Antibody variants against a Marinilactibacillus GRAM domain-containing protein

The starting design is an antibody Fv whose two chains sit across strands, loops and a helix of the target, a GRAM domain-containing protein from Marinilactibacillus. All structures and outcomes here are computed predictions, not laboratory measurements.

Target: MKNKQSALILPPDEKVILEKRANFKYKWYNYIGGKVVLTNKALYFKSHKLNLKKDTTRIVLENIHVLRKGNSLKVIPNRMIVGDREGNEYTFVVTNRNEFYNAVEEQLK

Starting design: VH: EVTLKESGPALVKPTQTLTLTCTFSGFSRNAKGVIVGWIRQPPGKALEWLANIYSNDKKAYNPSLKNRLTISKDTSKNQVVLTMTNMDPVDTATYYCAREELIDTSVWGQGTMVTVSS VL: DIQMTQSPSSLSASVGDRVTITCLASEDVYKYLAWYQQKPGKAPKLLIYAKDKLQSGVPSRFSGSGSGTDYTLTISSLQPEDFATYYCQQDRNFTWTFGGGTKVEIK

Numbering is sequential along each chain. The heavy chain gathers around target Arg85, Glu86 and Gly87. The light chain lies along the target's His65 to Leu67 strand and reaches Glu105 on the helix. Heavy-chain Glu100 and light-chain Asp91 both form salt bridges with target Arg85. This design begins as the current lead, against which variants are built and compared.

1. Q: What comes of heavy-chain Tyr54His + light-chain Tyr30Arg + light-chain Phe94Arg? The old rings contact, respectively, target Arg85 to Gly87; Glu105 and Lys109; and Val66, Gly83, Gly87 and Glu89. A: The design is predicted to bind far worse, and its placement is uncertain. Losing broad aromatic packing is a plausible cause, though no single mutation can be blamed.

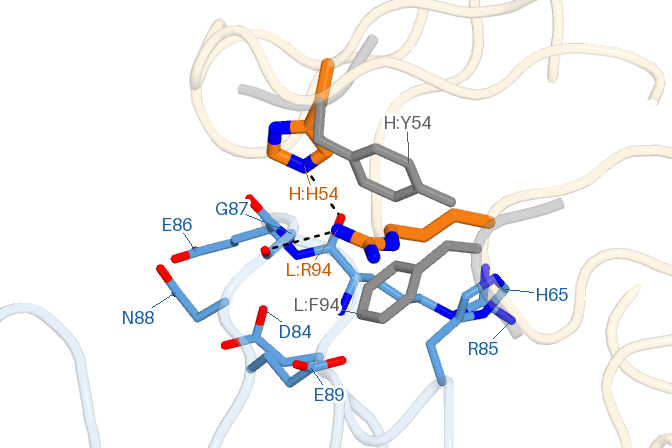
Light-chain Phe94Arg + heavy-chain Tyr54His near target His65 and Asp84 to Glu89, with old side chains gray, new ones orange and target residues blue. Each close-up shows one of several predicted models, with close polar atoms joined by dashes; the discussion ignores those that don't recur across predictions.

2. Q: How does heavy-chain Gly33Glu + light-chain Tyr30Arg + light-chain Asn93Met fare? The tyrosine hydrogen-bonds to target Glu105, while the others only graze the surface. A: Predicted binding is worse, with no reliable arrangement to inspect. The glutamate may repel target Glu86, or the tyrosine may be missed.

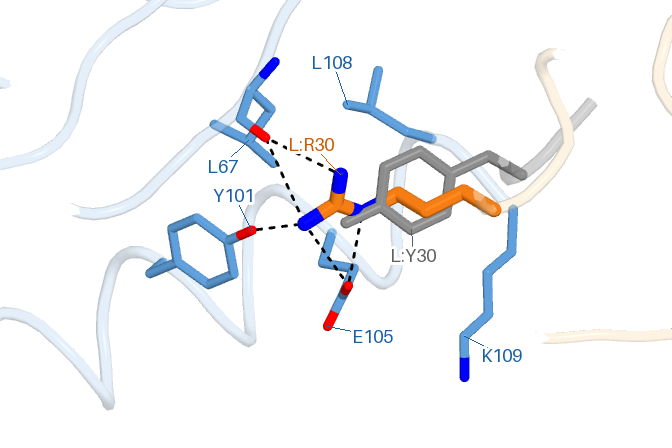
Light-chain Tyr30Arg near target Tyr101, Glu105 and Lys109.

3. Q: What about light-chain Asp91Glu, in CDR-L3, where aspartate engages target His65 and Arg85? A: It is predicted to bind about as well. Glutamate loses the side-chain hydrogen bond to His65 but keeps the backbone one and the Arg85 salt bridge, suggesting either acid serves. The current lead keeps aspartate.

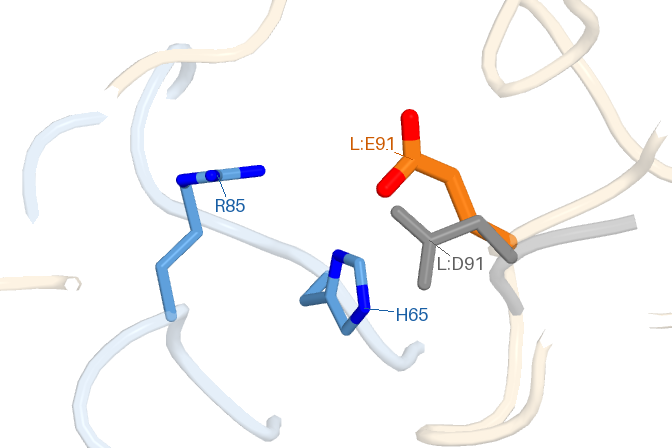
Light-chain Asp91Glu beside target His65 and Arg85.

4. Q: What follows from heavy-chain Gly33Trp + heavy-chain Ile35Glu + light-chain Arg92Thr? The glycine and isoleucine skim target Arg85, and the arginine hydrogen-bonds to the target's Leu67 backbone. A: Far worse binding is predicted, and the complex cannot be modelled with confidence. Tryptophan may crowd the target loop, but the effects are not separated.

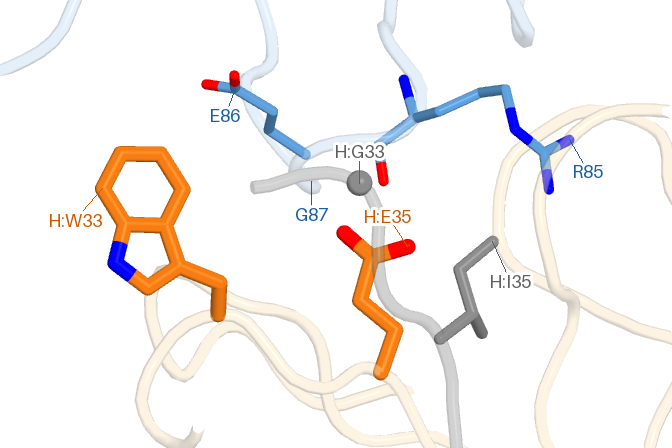
Heavy-chain Gly33Trp + Ile35Glu, laid onto the earlier design's pose, near target Arg85, Glu86 and Gly87.

5. Q: And heavy-chain Lys32His, in CDR-H1, where lysine rests against target Glu86? A: Predicted binding hardly changes. Histidine also rests on Glu86, so lysine's charge seems dispensable, while light-chain Phe94 trades target Glu89 for His65. The mutation is not kept.

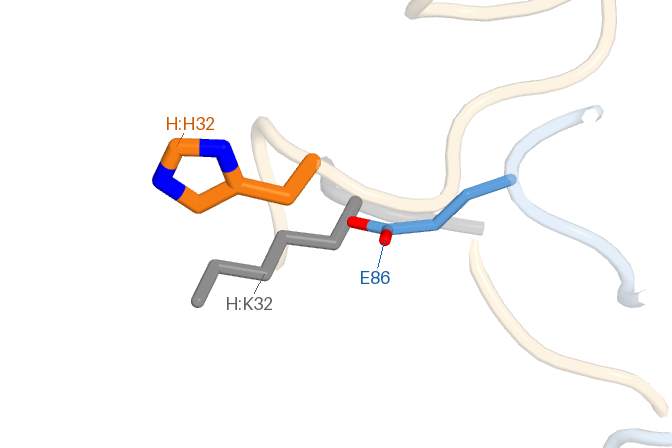
Heavy-chain Lys32His beside target Glu86.

6. Q: What does heavy-chain Tyr54Gln + heavy-chain Glu100Gln + light-chain Asp91Trp do? All the old residues meet target Arg85, the acids through salt bridges. A: This design is predicted to bind far worse. Its contacts are uncertain, but stripping Arg85 of its charge partners and aromatic neighbour is a likely cost.

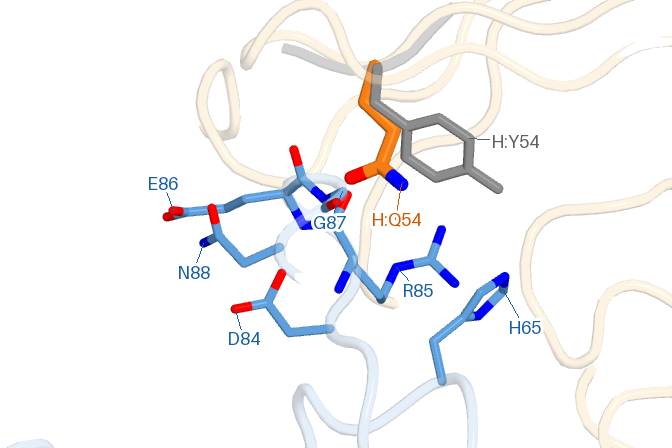
Heavy-chain Tyr54Gln, overlaid on the earlier design's pose, near target His65 and Arg85 to Gly87.

7. Q: How about light-chain Tyr32Phe, in CDR-L1? Tyrosine leans on target Ile64 and hydrogen-bonds to its backbone. A: The variant is predicted to bind better and becomes the current lead. Phenylalanine gives up the hydrogen bond but touches target Ile64, His65 and Leu108. Without its hydroxyl, the ring probably settles more easily into this largely nonpolar patch.

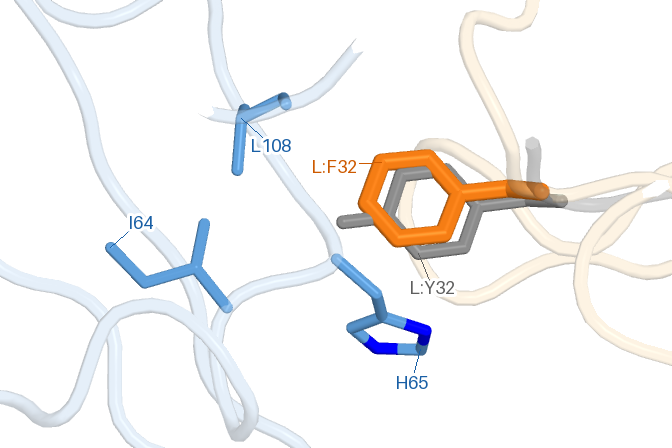
Light-chain Tyr32Phe among target Ile64, His65 and Leu108.

8. Q: What happens with heavy-chain Glu101Tyr + heavy-chain Leu102Gly + light-chain Phe94Asn? The glutamate has no lasting target contact, the leucine brushes target Arg85, and the phenylalanine covers target His65, Val66, Gly83 and Gly87. A: Better binding is predicted, and all three mutations carry forward. The new residues make little direct contact, and light-chain Phe32 leaves target Ile64. However, heavy-chain Tyr54 gains a hydrogen bond to target His65 and heavy-chain Lys32 meets target Glu86, so the benefit may be indirect.

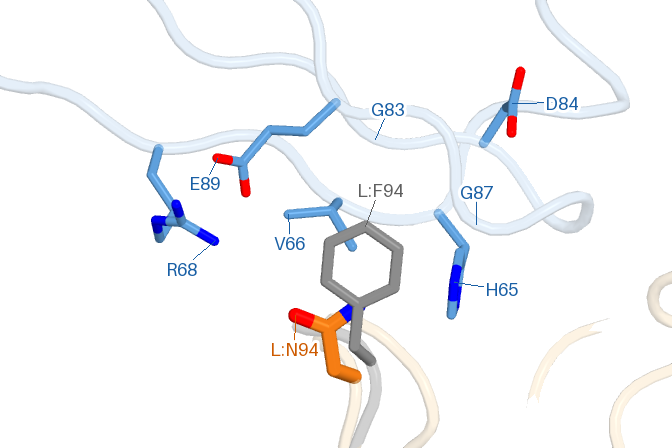
Light-chain Phe94Asn near target His65, Val66, Arg68 and Gly87.

9. Q: What if light-chain Asn94Phe alone restores the ring, where asparagine grazes target His65, Val66 and Arg68? A: It is predicted to bind worse, so asparagine stays. The ring covers target Val66, Gly83 and Gly87, and light-chain Phe32 regains target Ile64, but heavy-chain Tyr54 loses its bond to target His65. In this background, that bond may outweigh the extra packing.

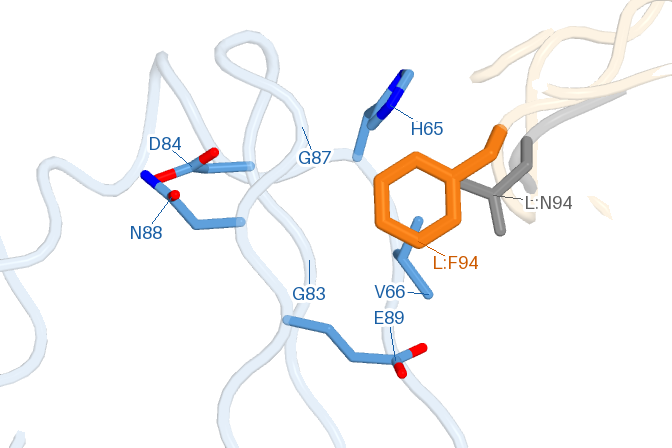
Light-chain Asn94Phe near target His65, Val66, Gly83 and Gly87.

10. Q: How does heavy-chain Lys32Asn + heavy-chain Gly102Trp + light-chain Arg92Gln compare? The lysine touches target Glu86, the glycine skims target Arg85, and the arginine hydrogen-bonds to target Leu67 and Tyr101. A: Its predicted binding is far worse, and no dependable pose emerges. Tryptophan may be too bulky for this spot in CDR-H3, although the other mutations could contribute.

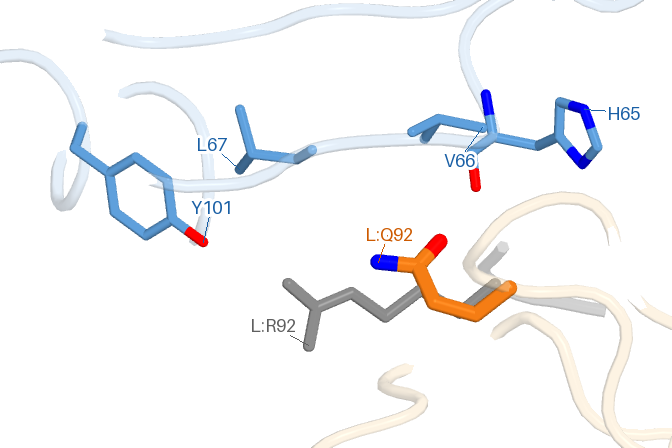
Light-chain Arg92Gln, superimposed on the earlier design's pose, near target Leu67 and Tyr101.

11. Q: What of light-chain Phe32Leu, where the ring now lies against target His65 and Leu108? A: The design is predicted to bind worse. Leucine keeps only His65, and light-chain Lys31 loses its packing and backbone hydrogen bond with target Leu108, though heavy-chain Ile103 gains target Arg85. Leucine seems too small to span the gap from strand to helix.

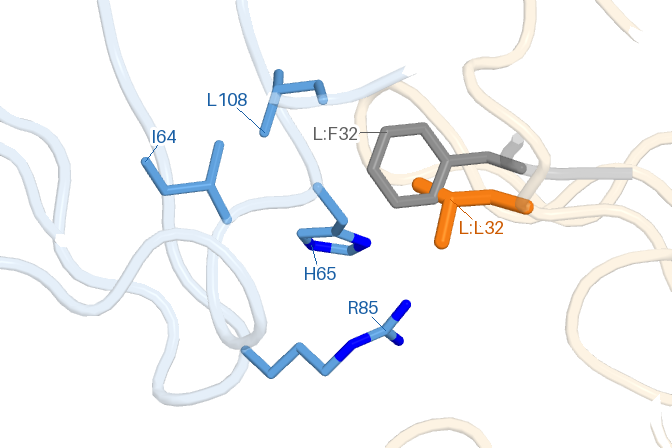
Light-chain Phe32Leu near target Ile64, His65 and Leu108.

12. Q: What results from heavy-chain Gly33Lys + Tyr54Ala + Gly102Glu? Both glycines sit at the edge of target Arg85, while the tyrosine covers target Arg85 to Gly87 and bonds to His65. A: Far worse binding is predicted, without a trustworthy structure. Removing the ring and placing lysine near positive Arg85 are both possible causes.

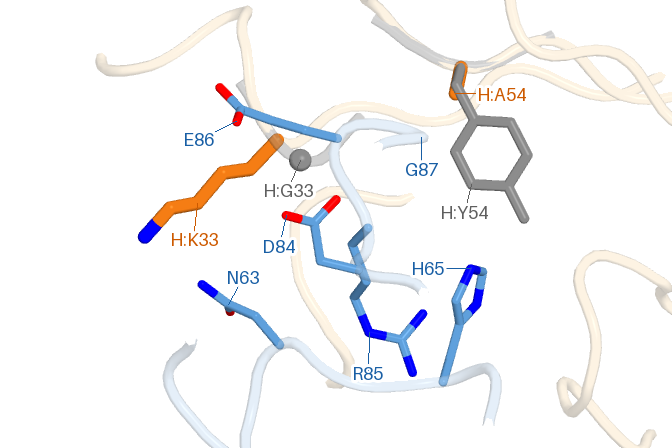
Heavy-chain Tyr54Ala + Gly33Lys near target His65 and Arg85 to Gly87.

13. Q: How does heavy-chain Gly33Ala + light-chain Asn93Asp + light-chain Asn94Phe fare? The glycine lightly touches target Arg85 and Glu86, and both asparagines brush target His65 and Val66. A: It is predicted to bind better and becomes the current lead. Alanine packs against target Arg85, as does heavy-chain Ile103. The aspartate's backbone bonds to target His65, and both it and light-chain Glu27 form salt bridges with target Arg68. Phenylalanine covers target Val66, Gly83, Gly87 and Glu89, this time with the bond from heavy-chain Tyr54 to His65 intact. Since the ring was unfavorable alone, its companions probably offset its cost or help accommodate it.

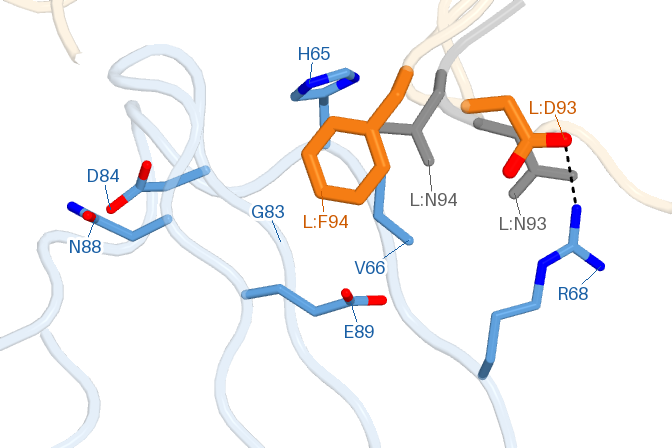
Light-chain Asn94Phe + Asn93Asp near target His65, Val66, Arg68 and Glu89.

14. Q: And heavy-chain Ser55Arg + Tyr101Glu + Ile103Pro? The serine hydrogen-bonds to the target's Glu86 backbone, the tyrosine has no stable target partner, and the isoleucine touches target Arg85. A: Predicted binding is about the same, so the current lead stands. Proline keeps the Arg85 contact, while the arginine and glutamate find no steady partner. Heavy-chain Asn56 loses some contact with target Glu86, perhaps balanced by a hydrogen bond from light-chain Arg92 to target Tyr101.

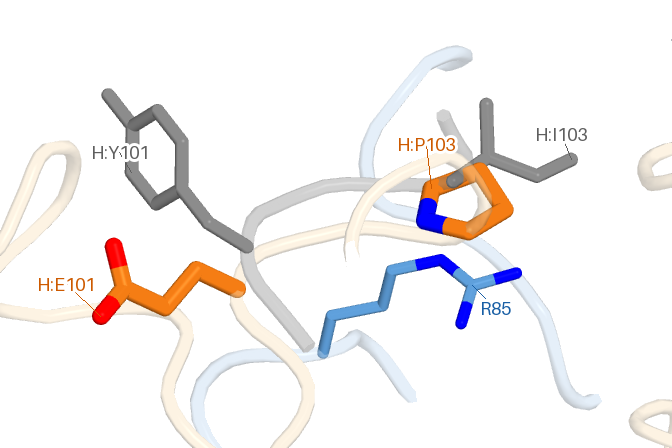
Heavy-chain Ile103Pro + Tyr101Glu near target Arg85.

15. Q: What comes of heavy-chain Ser55Asp + light-chain Asp28Gly + light-chain Arg92Gln? The serine and arginine bond to the target backbone at Glu86 and Leu67, while the aspartate and arginine sit near like charges, target Glu105 and Arg68. A: The design is predicted to bind far worse. Glutamine keeps the Leu67 bond and glycine makes no lasting contact, but the new aspartate only grazes Glu86. Heavy-chain Lys32, Asn56 and Ile103 all lose packing against that target loop. Repulsion from Glu86 may outweigh the charge relief elsewhere.

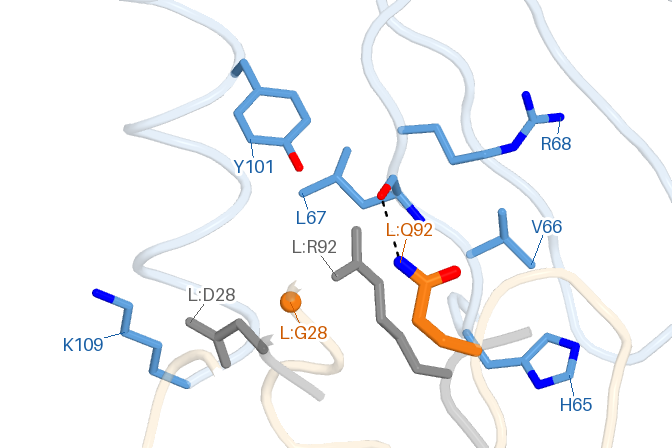
Light-chain Arg92Gln + Asp28Gly near target Leu67, Arg68, Tyr101 and Lys109.

Design 13 ranks best overall. It is predicted to bind far better than the start, with a confidently modelled interface. It carries heavy-chain Gly33Ala + Glu101Tyr + Leu102Gly and light-chain Tyr32Phe + Asn93Asp.

Final design: VH: EVTLKESGPALVKPTQTLTLTCTFSGFSRNAKAVIVGWIRQPPGKALEWLANIYSNDKKAYNPSLKNRLTISKDTSKNQVVLTMTNMDPVDTATYYCAREYGIDTSVWGQGTMVTVSS VL: DIQMTQSPSSLSASVGDRVTITCLASEDVYKFLAWYQQKPGKAPKLLIYAKDKLQSGVPSRFSGSGSGTDYTLTISSLQPEDFATYYCQQDRDFTWTFGGGTKVEIK

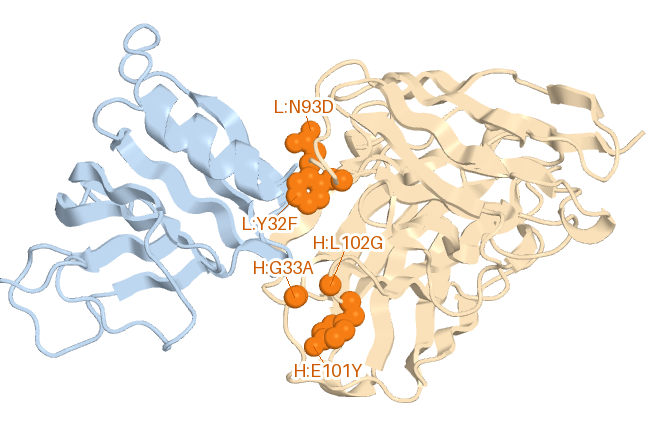
The whole final complex, with the target pale blue, the binder pale orange and side chains that differ from the start as orange spheres.

Around target Arg85 and Glu86, the predictions favor acids at heavy-chain 100 and light-chain 91, tyrosine at heavy-chain 54, neutral hydrogen-bonding residues at heavy-chain 55 and 56, and small residues at heavy-chain 33 and 102. Along the strand and helix, they favor light-chain Tyr30, a nonpolar aromatic ring at light-chain 32, a hydrogen-bond donor such as arginine at light-chain 92, and an acid at light-chain 93 facing target Arg68. Whether light-chain 94 is better as phenylalanine or asparagine depends on the accompanying mutations.

They disfavor bulky or charged residues at heavy-chain 33 and 102, acids beside target Glu86, and loss of the partners of target Arg85. Most of these preferences come from combined mutations, so the best supported is the one tested alone against two alternatives: phenylalanine at light-chain 32.